Biochemist: The target is an Amphi-Trp domain-containing protein from the Asgard group: MDIDQFEFEEELTQNALADLLEKVADEIRKGESLELPMPSLREGVITLPLNEPIETGIEVKLRKSKIRLNIALGWTRFDFAEVGD

The starting antibody Fv, numbered sequentially along each chain (H: for heavy, L: for light), is: VH: EVQLQESGPSLVKPSQTLSLTCSVTGDSISSYRWSWIRKFPGNKLEYMGYINRAGSIYYHPSLKSRISITRDTSKNQYYLQLNSVTTEDTATYYCARSFLDYWGQGTSVTVSS VL: DIVLTQSPATLSVTPGDSVSLSCRASQSASFFLHWYQQKSHESPRLLIKYAAALESGIPSRFSGSGSGTDFTLSINSVETEDFGMYFCQQSFGRPYTFGGGTKLEIK

Structural biologist: Every structure and effect here is computed, not measured, and comes from comparing predicted interfaces.

Biochemist: What do L:F31K and L:K49R do?

Structural biologist: The variant ranks far lower than the template, our best design so far. L:Phe31 in CDR-L1 lies against target Phe8, Glu10, Pro37 and Pro39, while framework L:Lys49 forms a salt bridge with Glu35. Lysine probably suits that ring-rich patch poorly, but the variant has no reliable pose to inspect.

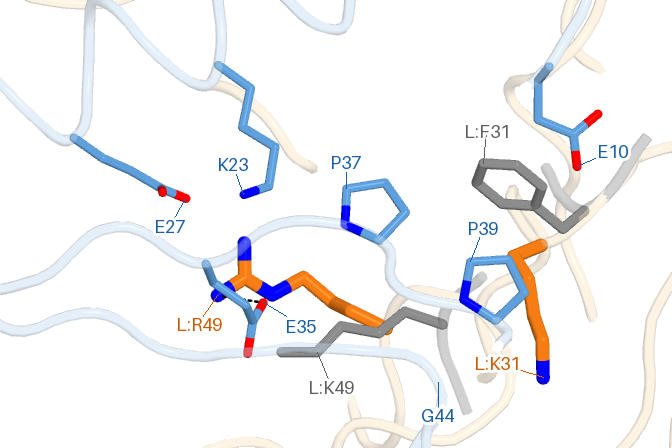
L:F31K and L:K49R near target Glu10, Glu35, Pro37 and Pro39, with old side chains gray, new ones orange and target residues blue. Throughout, dashed lines are the polar contacts of just the one model drawn; the text counts only contacts that most of the models share.

Biochemist: And H:Y32N with L:F31L?

Structural biologist: Predicted affinity decreases sharply, and the pose is uncertain. In the template, H:Tyr32 of CDR-H1 hydrogen-bonds to target Lys30. Asparagine may fall short of it, and leucine, though hydrophobic, lacks the flat face of L:Phe31.

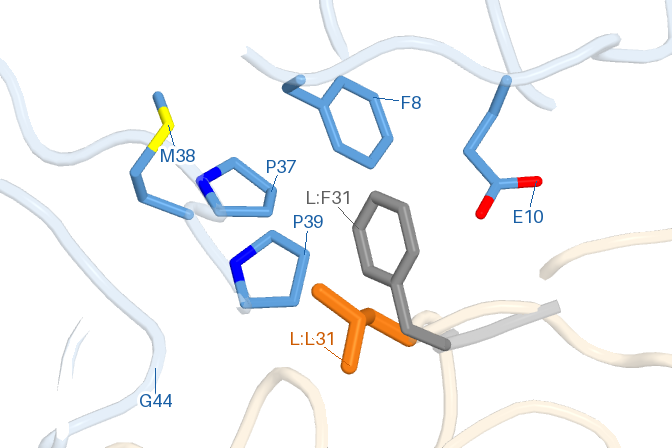
L:F31L beside target Phe8, Glu10, Pro37 and Pro39.

Biochemist: How about L:Y50G with L:F92V?

Structural biologist: Computed binding goes down steeply. L:Tyr50 in CDR-L2 rests on target Lys23 and Pro37. L:Phe92 in CDR-L3 covers Leu12, Thr13 and Ala16, and its backbone hydrogen-bonds to Thr13. Removing both rings presumably costs too much packing, and no convincing pose remains.

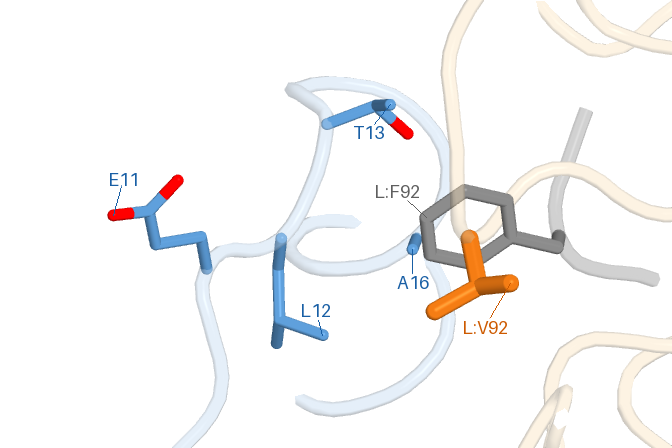
L:F92V beside target Leu12, Thr13 and Ala16.

Biochemist: What about L:Y50F with L:Y96D?

Structural biologist: It ranks about level. L:Phe50 still touches target Lys23 and Pro37, so the hydroxyl seems dispensable. In CDR-L3, L:Asp96 loses the tyrosine's hydrogen bond to Asp19, and L:Ala53 slips off Gly44, without evident net cost.

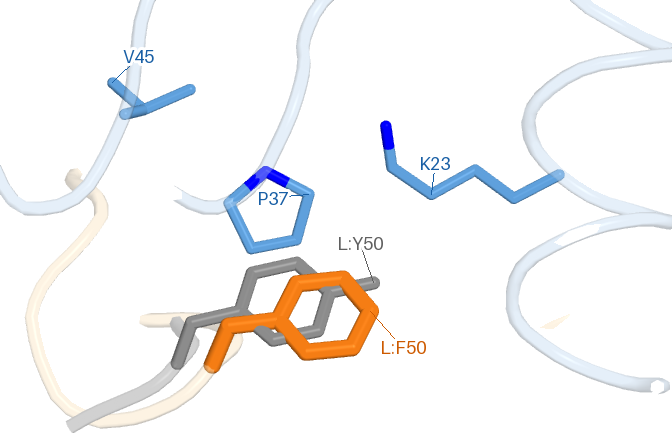
L:Y50F beside target Lys23, Pro37 and Val45.

Biochemist: What happens with H:Y50T and H:F99Y?

Structural biologist: The pair is computed to be unfavorable, with no trustworthy pose. H:Tyr50 in CDR-H2 only grazes target Asp19, whereas H:Phe99 in CDR-H3 leans on Asp19 and Lys23 in the helix. The added hydroxyl may fit badly, or threonine may leave a gap.

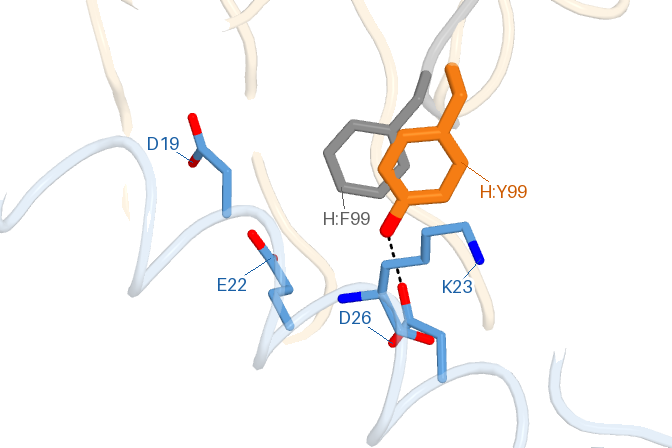
H:F99Y beside target Asp19, Glu22, Lys23 and Asp26.

Biochemist: And H:F99W with L:F92M?

Structural biologist: Predicted affinity is essentially unchanged. The larger H:Trp99 adds target Glu22 to its packing, while L:Met92 keeps only Leu12 and loses the backbone bond to Thr13. Gain and loss may cancel.

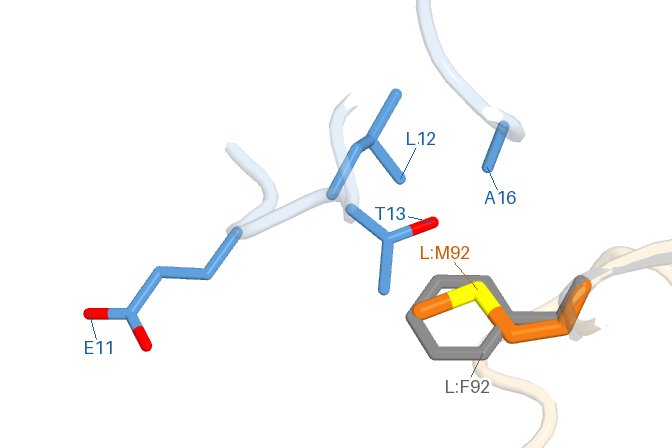
L:F92M beside target Leu12, Thr13 and Ala16.

Biochemist: How does L:F31Y with L:A53V fare?

Structural biologist: It ranks much lower and cannot be placed confidently. L:Ala53 in CDR-L2 sits against target Gly44 and Val45, where branched valine could be crowded. Alternatively, the patch around Phe8 and the prolines may not accommodate a hydroxyl on L:Phe31.

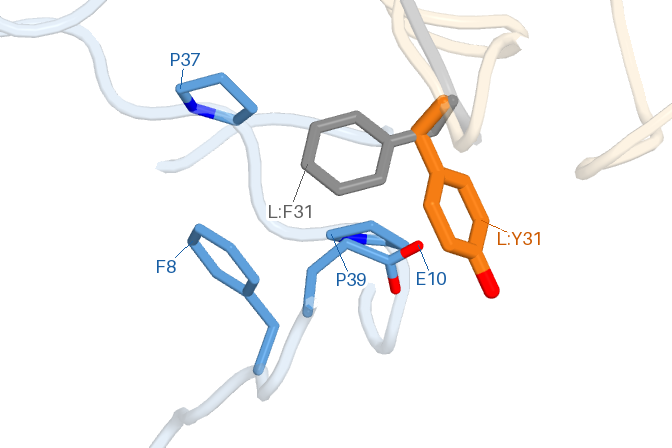
L:F31Y, laid onto the template's pose, beside target Phe8, Glu10, Pro37 and Pro39.

Biochemist: What of H:R53K with L:F92N?

Structural biologist: Computed binding goes down, leaving the pose in doubt. H:Arg53 in CDR-H2 lies against target Arg29, and lysine retains that pairing of positive charges. Small, polar asparagine is probably a poor substitute for L:Phe92 over Leu12.

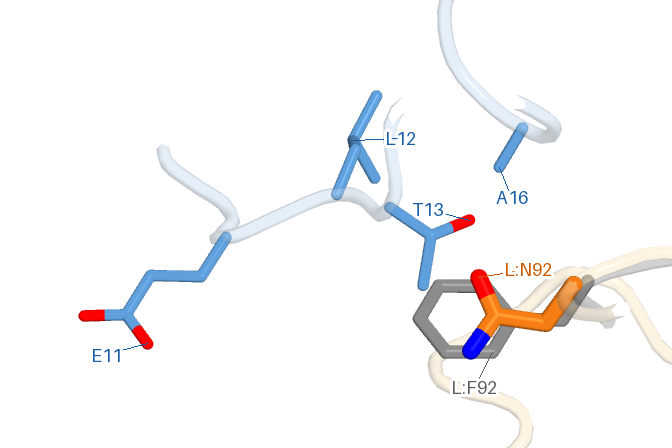
L:F92N beside target Leu12, Thr13 and Ala16.

Biochemist: And H:D27N with H:Y50E?

Structural biologist: The ranking hardly moves. H:Asp27 in CDR-H1 and H:Tyr50 only brush target Lys30 and Asp19, respectively, and neither replacement makes a lasting contact. Meanwhile H:Arg53 trades its packing on Arg29 for salt bridges with Glu22 and Asp26, with no net benefit.

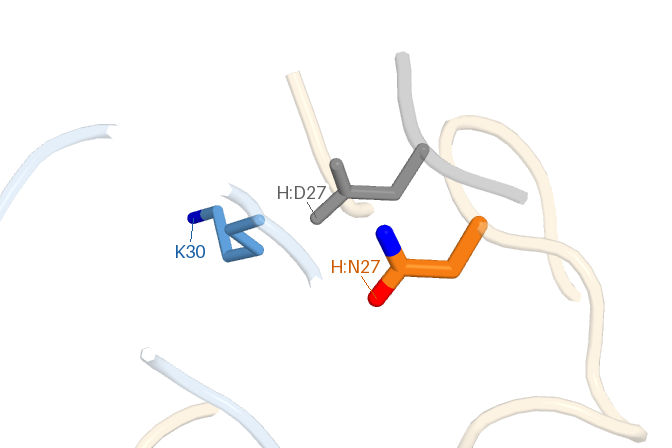
H:D27N near target Lys30.

Biochemist: What about L:A53N with L:F92N?

Structural biologist: This is computed to be strongly unfavorable, and no dependable pose emerges. Both mutations put polar amides where nonpolar side chains meet the target, at Gly44 and Val45 and around Leu12. Burying amides without hydrogen-bond partners is costly, which may explain it.

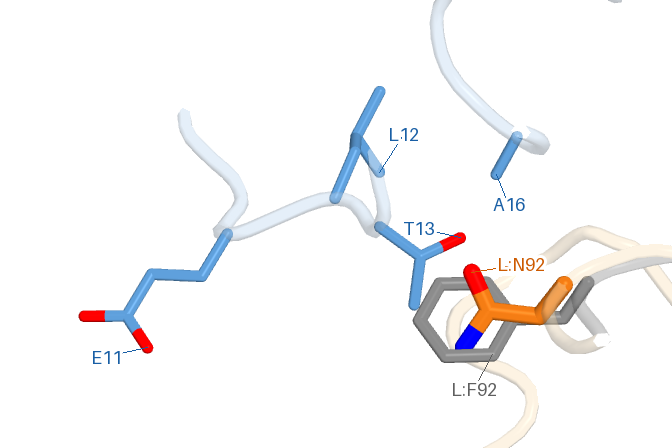
L:F92N next to target Glu11, Leu12, Thr13 and Ala16.

Biochemist: And H:S31R with H:Y32W, both in CDR-H1?

Structural biologist: Computed binding holds steady. H:Ser31 scarcely reaches target Asp26, while H:Arg31 packs against Lys30 but brings like charges together. H:Trp32 exchanges the hydrogen bond to Lys30 for packing on Asp26 and Lys30. Repulsion may offset the added surface.

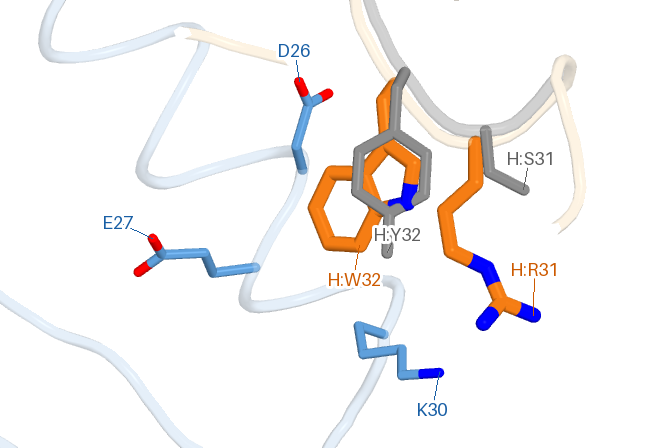
H:S31R and H:Y32W beside target Asp26, Glu27 and Lys30.

Biochemist: How about H:Y50V with L:Y50Q?

Structural biologist: Predicted affinity decreases greatly, and the pose is unreliable. H:Tyr50 has little target contact and has tolerated glutamate, so I suspect L:Gln50, which offers no ring to target Pro37.

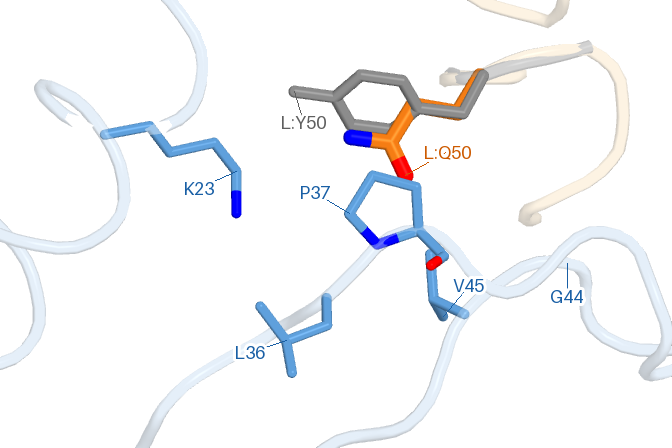
L:Y50Q, laid onto the template's pose, beside target Lys23, Pro37 and Val45.

Biochemist: What do L:A52K and L:F92Y do?

Structural biologist: The variant ranks higher and becomes the template. L:Ala52 in CDR-L2 barely reaches the target loop from Arg42 to Gly44. The longer L:Lys52 hydrogen-bonds to the backbone of Pro39 and Leu41 and packs against Pro39 and Gly44. L:Tyr92 keeps the phenylalanine's contacts and adds a hydrogen bond to the Glu11 backbone, although L:Tyr50 leaves Lys23. Both new side chains seem to satisfy exposed backbone groups, so either could be responsible.

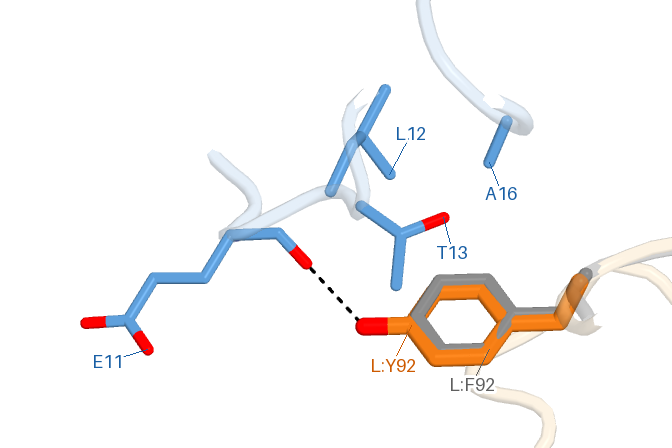
L:F92Y beside target Glu11, Leu12, Thr13 and Ala16.

Biochemist: On that template, what about L:Y50N with L:Y92I?

Structural biologist: Computed binding goes down markedly, with no credible pose. The mutations remove the rings over target Pro37 and Leu12, and isoleucine's side chain cannot hydrogen-bond to the Glu11 backbone. Both losses probably count.

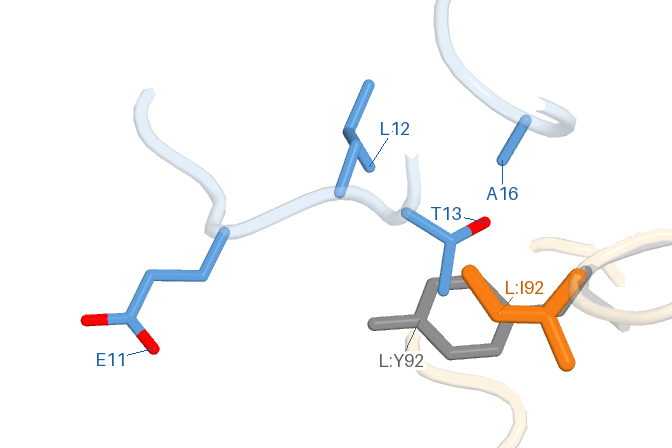
L:Y92I beside target Glu11, Leu12, Thr13 and Ala16.

Biochemist: And H:R33L with L:F31I?

Structural biologist: It ranks far below the template, and its placement is uncertain. H:Arg33 in CDR-H1 forms salt bridges with target Asp19 and Glu22, which leucine cannot make. Isoleucine also removes the ring from the Phe8 and proline patch. Either could be enough.

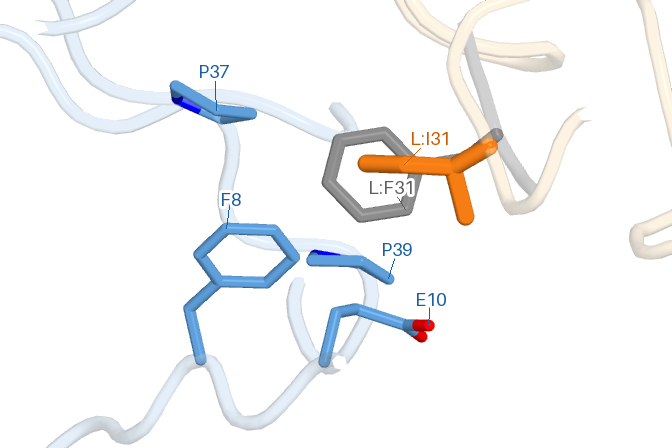
L:F31I beside target Phe8, Glu10, Pro37 and Pro39.

Biochemist: What about H:Y32N with H:F99S?

Structural biologist: Predicted affinity decreases. In this comparison H:Tyr32 and H:Asn32 alike just skim target Asp26 and Lys30. H:Ser99, however, loses the phenylalanine's packing on Asp19, Glu22 and Lys23, which is the likelier cause. H:Arg97 also ends up near the like-charged Lys30.

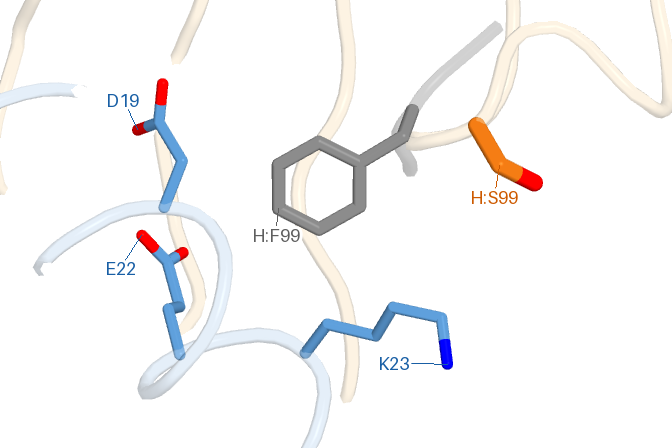
H:F99S beside target Asp19, Glu22 and Lys23.

Biochemist: How does H:R53S with L:G93D come out?

Structural biologist: Computed binding goes up, and both mutations join the template. H:Ser53 replaces the arginine's like-charge contact with target Arg29 by hydrogen bonds to Asp26 and Arg29. In CDR-L3, L:Asp93 lightly touches Thr13 and Asn15, where glycine has no stable contact, and L:Arg94 loses its salt bridge to Asp19. Relieved repulsion is a plausible reason, though neither mutation is tested alone.

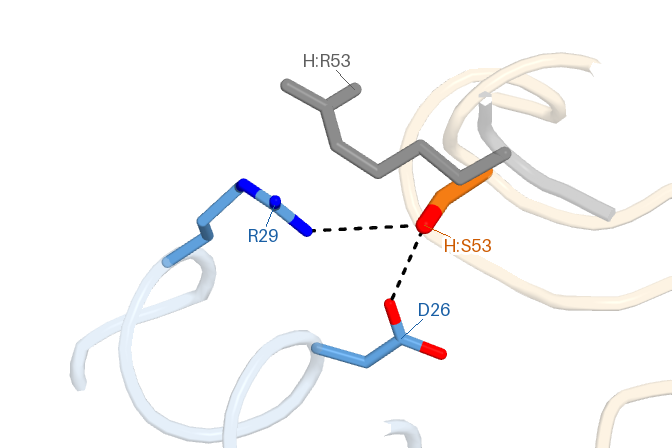
H:R53S beside target Asp26 and Arg29.

Biochemist: And H:Y32E with L:F32L?

Structural biologist: The pair is computed to be favorable and is kept. H:Glu32 turns the hydrogen bond to target Lys30 into a salt bridge with packing, though it sits near the like-charged Asp26. In CDR-L1, L:Leu32 barely meets Leu12 and Ala16, which the phenylalanine packs against. Elsewhere, L:Tyr50 gains Val45 and L:Asp93 settles on Thr13, while L:Tyr92 leaves Ala16 and H:Asp27 loses a salt bridge to Lys30. The new charge pair may help, but these mixed changes do not settle the cause.

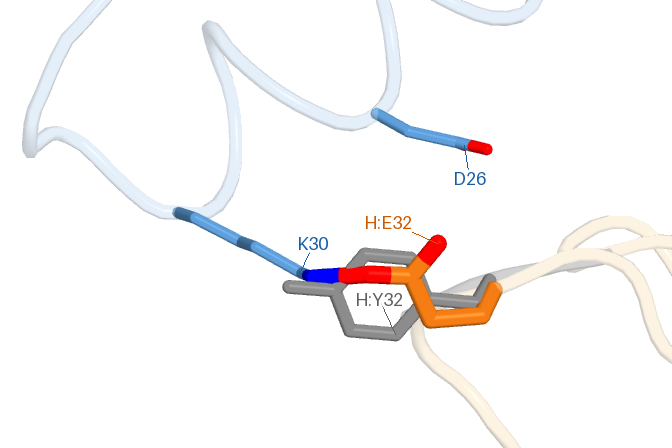
H:Y32E beside target Asp26 and Lys30.

Biochemist: Which design is best overall?

Structural biologist: That last variant, which carries H:Y32E, H:R53S, L:F32L, L:A52K, L:F92Y and L:G93D. It ranks far higher than the start and has a confidently predicted interface: VH: EVQLQESGPSLVKPSQTLSLTCSVTGDSISSERWSWIRKFPGNKLEYMGYINSAGSIYYHPSLKSRISITRDTSKNQYYLQLNSVTTEDTATYYCARSFLDYWGQGTSVTVSS VL: DIVLTQSPATLSVTPGDSVSLSCRASQSASFLLHWYQQKSHESPRLLIKYAKALESGIPSRFSGSGSGTDFTLSINSVETEDFGMYFCQQSYDRPYTFGGGTKLEIK

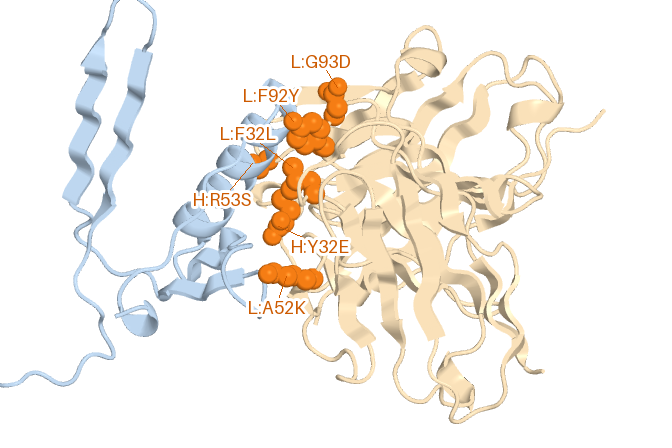
The whole final complex, with the target pale blue, the binder pale orange and side chains that differ from the start as orange spheres.

Biochemist: So what does this target want from a binder?

Structural biologist: On the light chain, the predictions favor phenylalanine at L:31 over target Phe8, Pro37 and Pro39, a ring at L:50 against Pro37, and small alanine at L:53 by Gly44 and Val45. They also favor side chains that reach the target's loop backbone: L:Lys52 to Pro39 and Leu41, and L:Tyr92 to Glu11 while covering Leu12.

Along the target helix, they favor a large hydrophobic ring at H:99 over Asp19 and Lys23, and matched charges: H:Arg33 with Asp19 and Glu22, and H:Glu32 with Lys30. Small, polar serine at H:53 suits the spot by Asp26 and Arg29.

The predictions argue against replacing L:Phe31, enlarging L:Ala53, removing the ring at L:50, putting asparagine or a beta-branched residue at L:92, or shrinking H:Phe99. Since the mutations all come in pairs, each single-position preference remains an inference.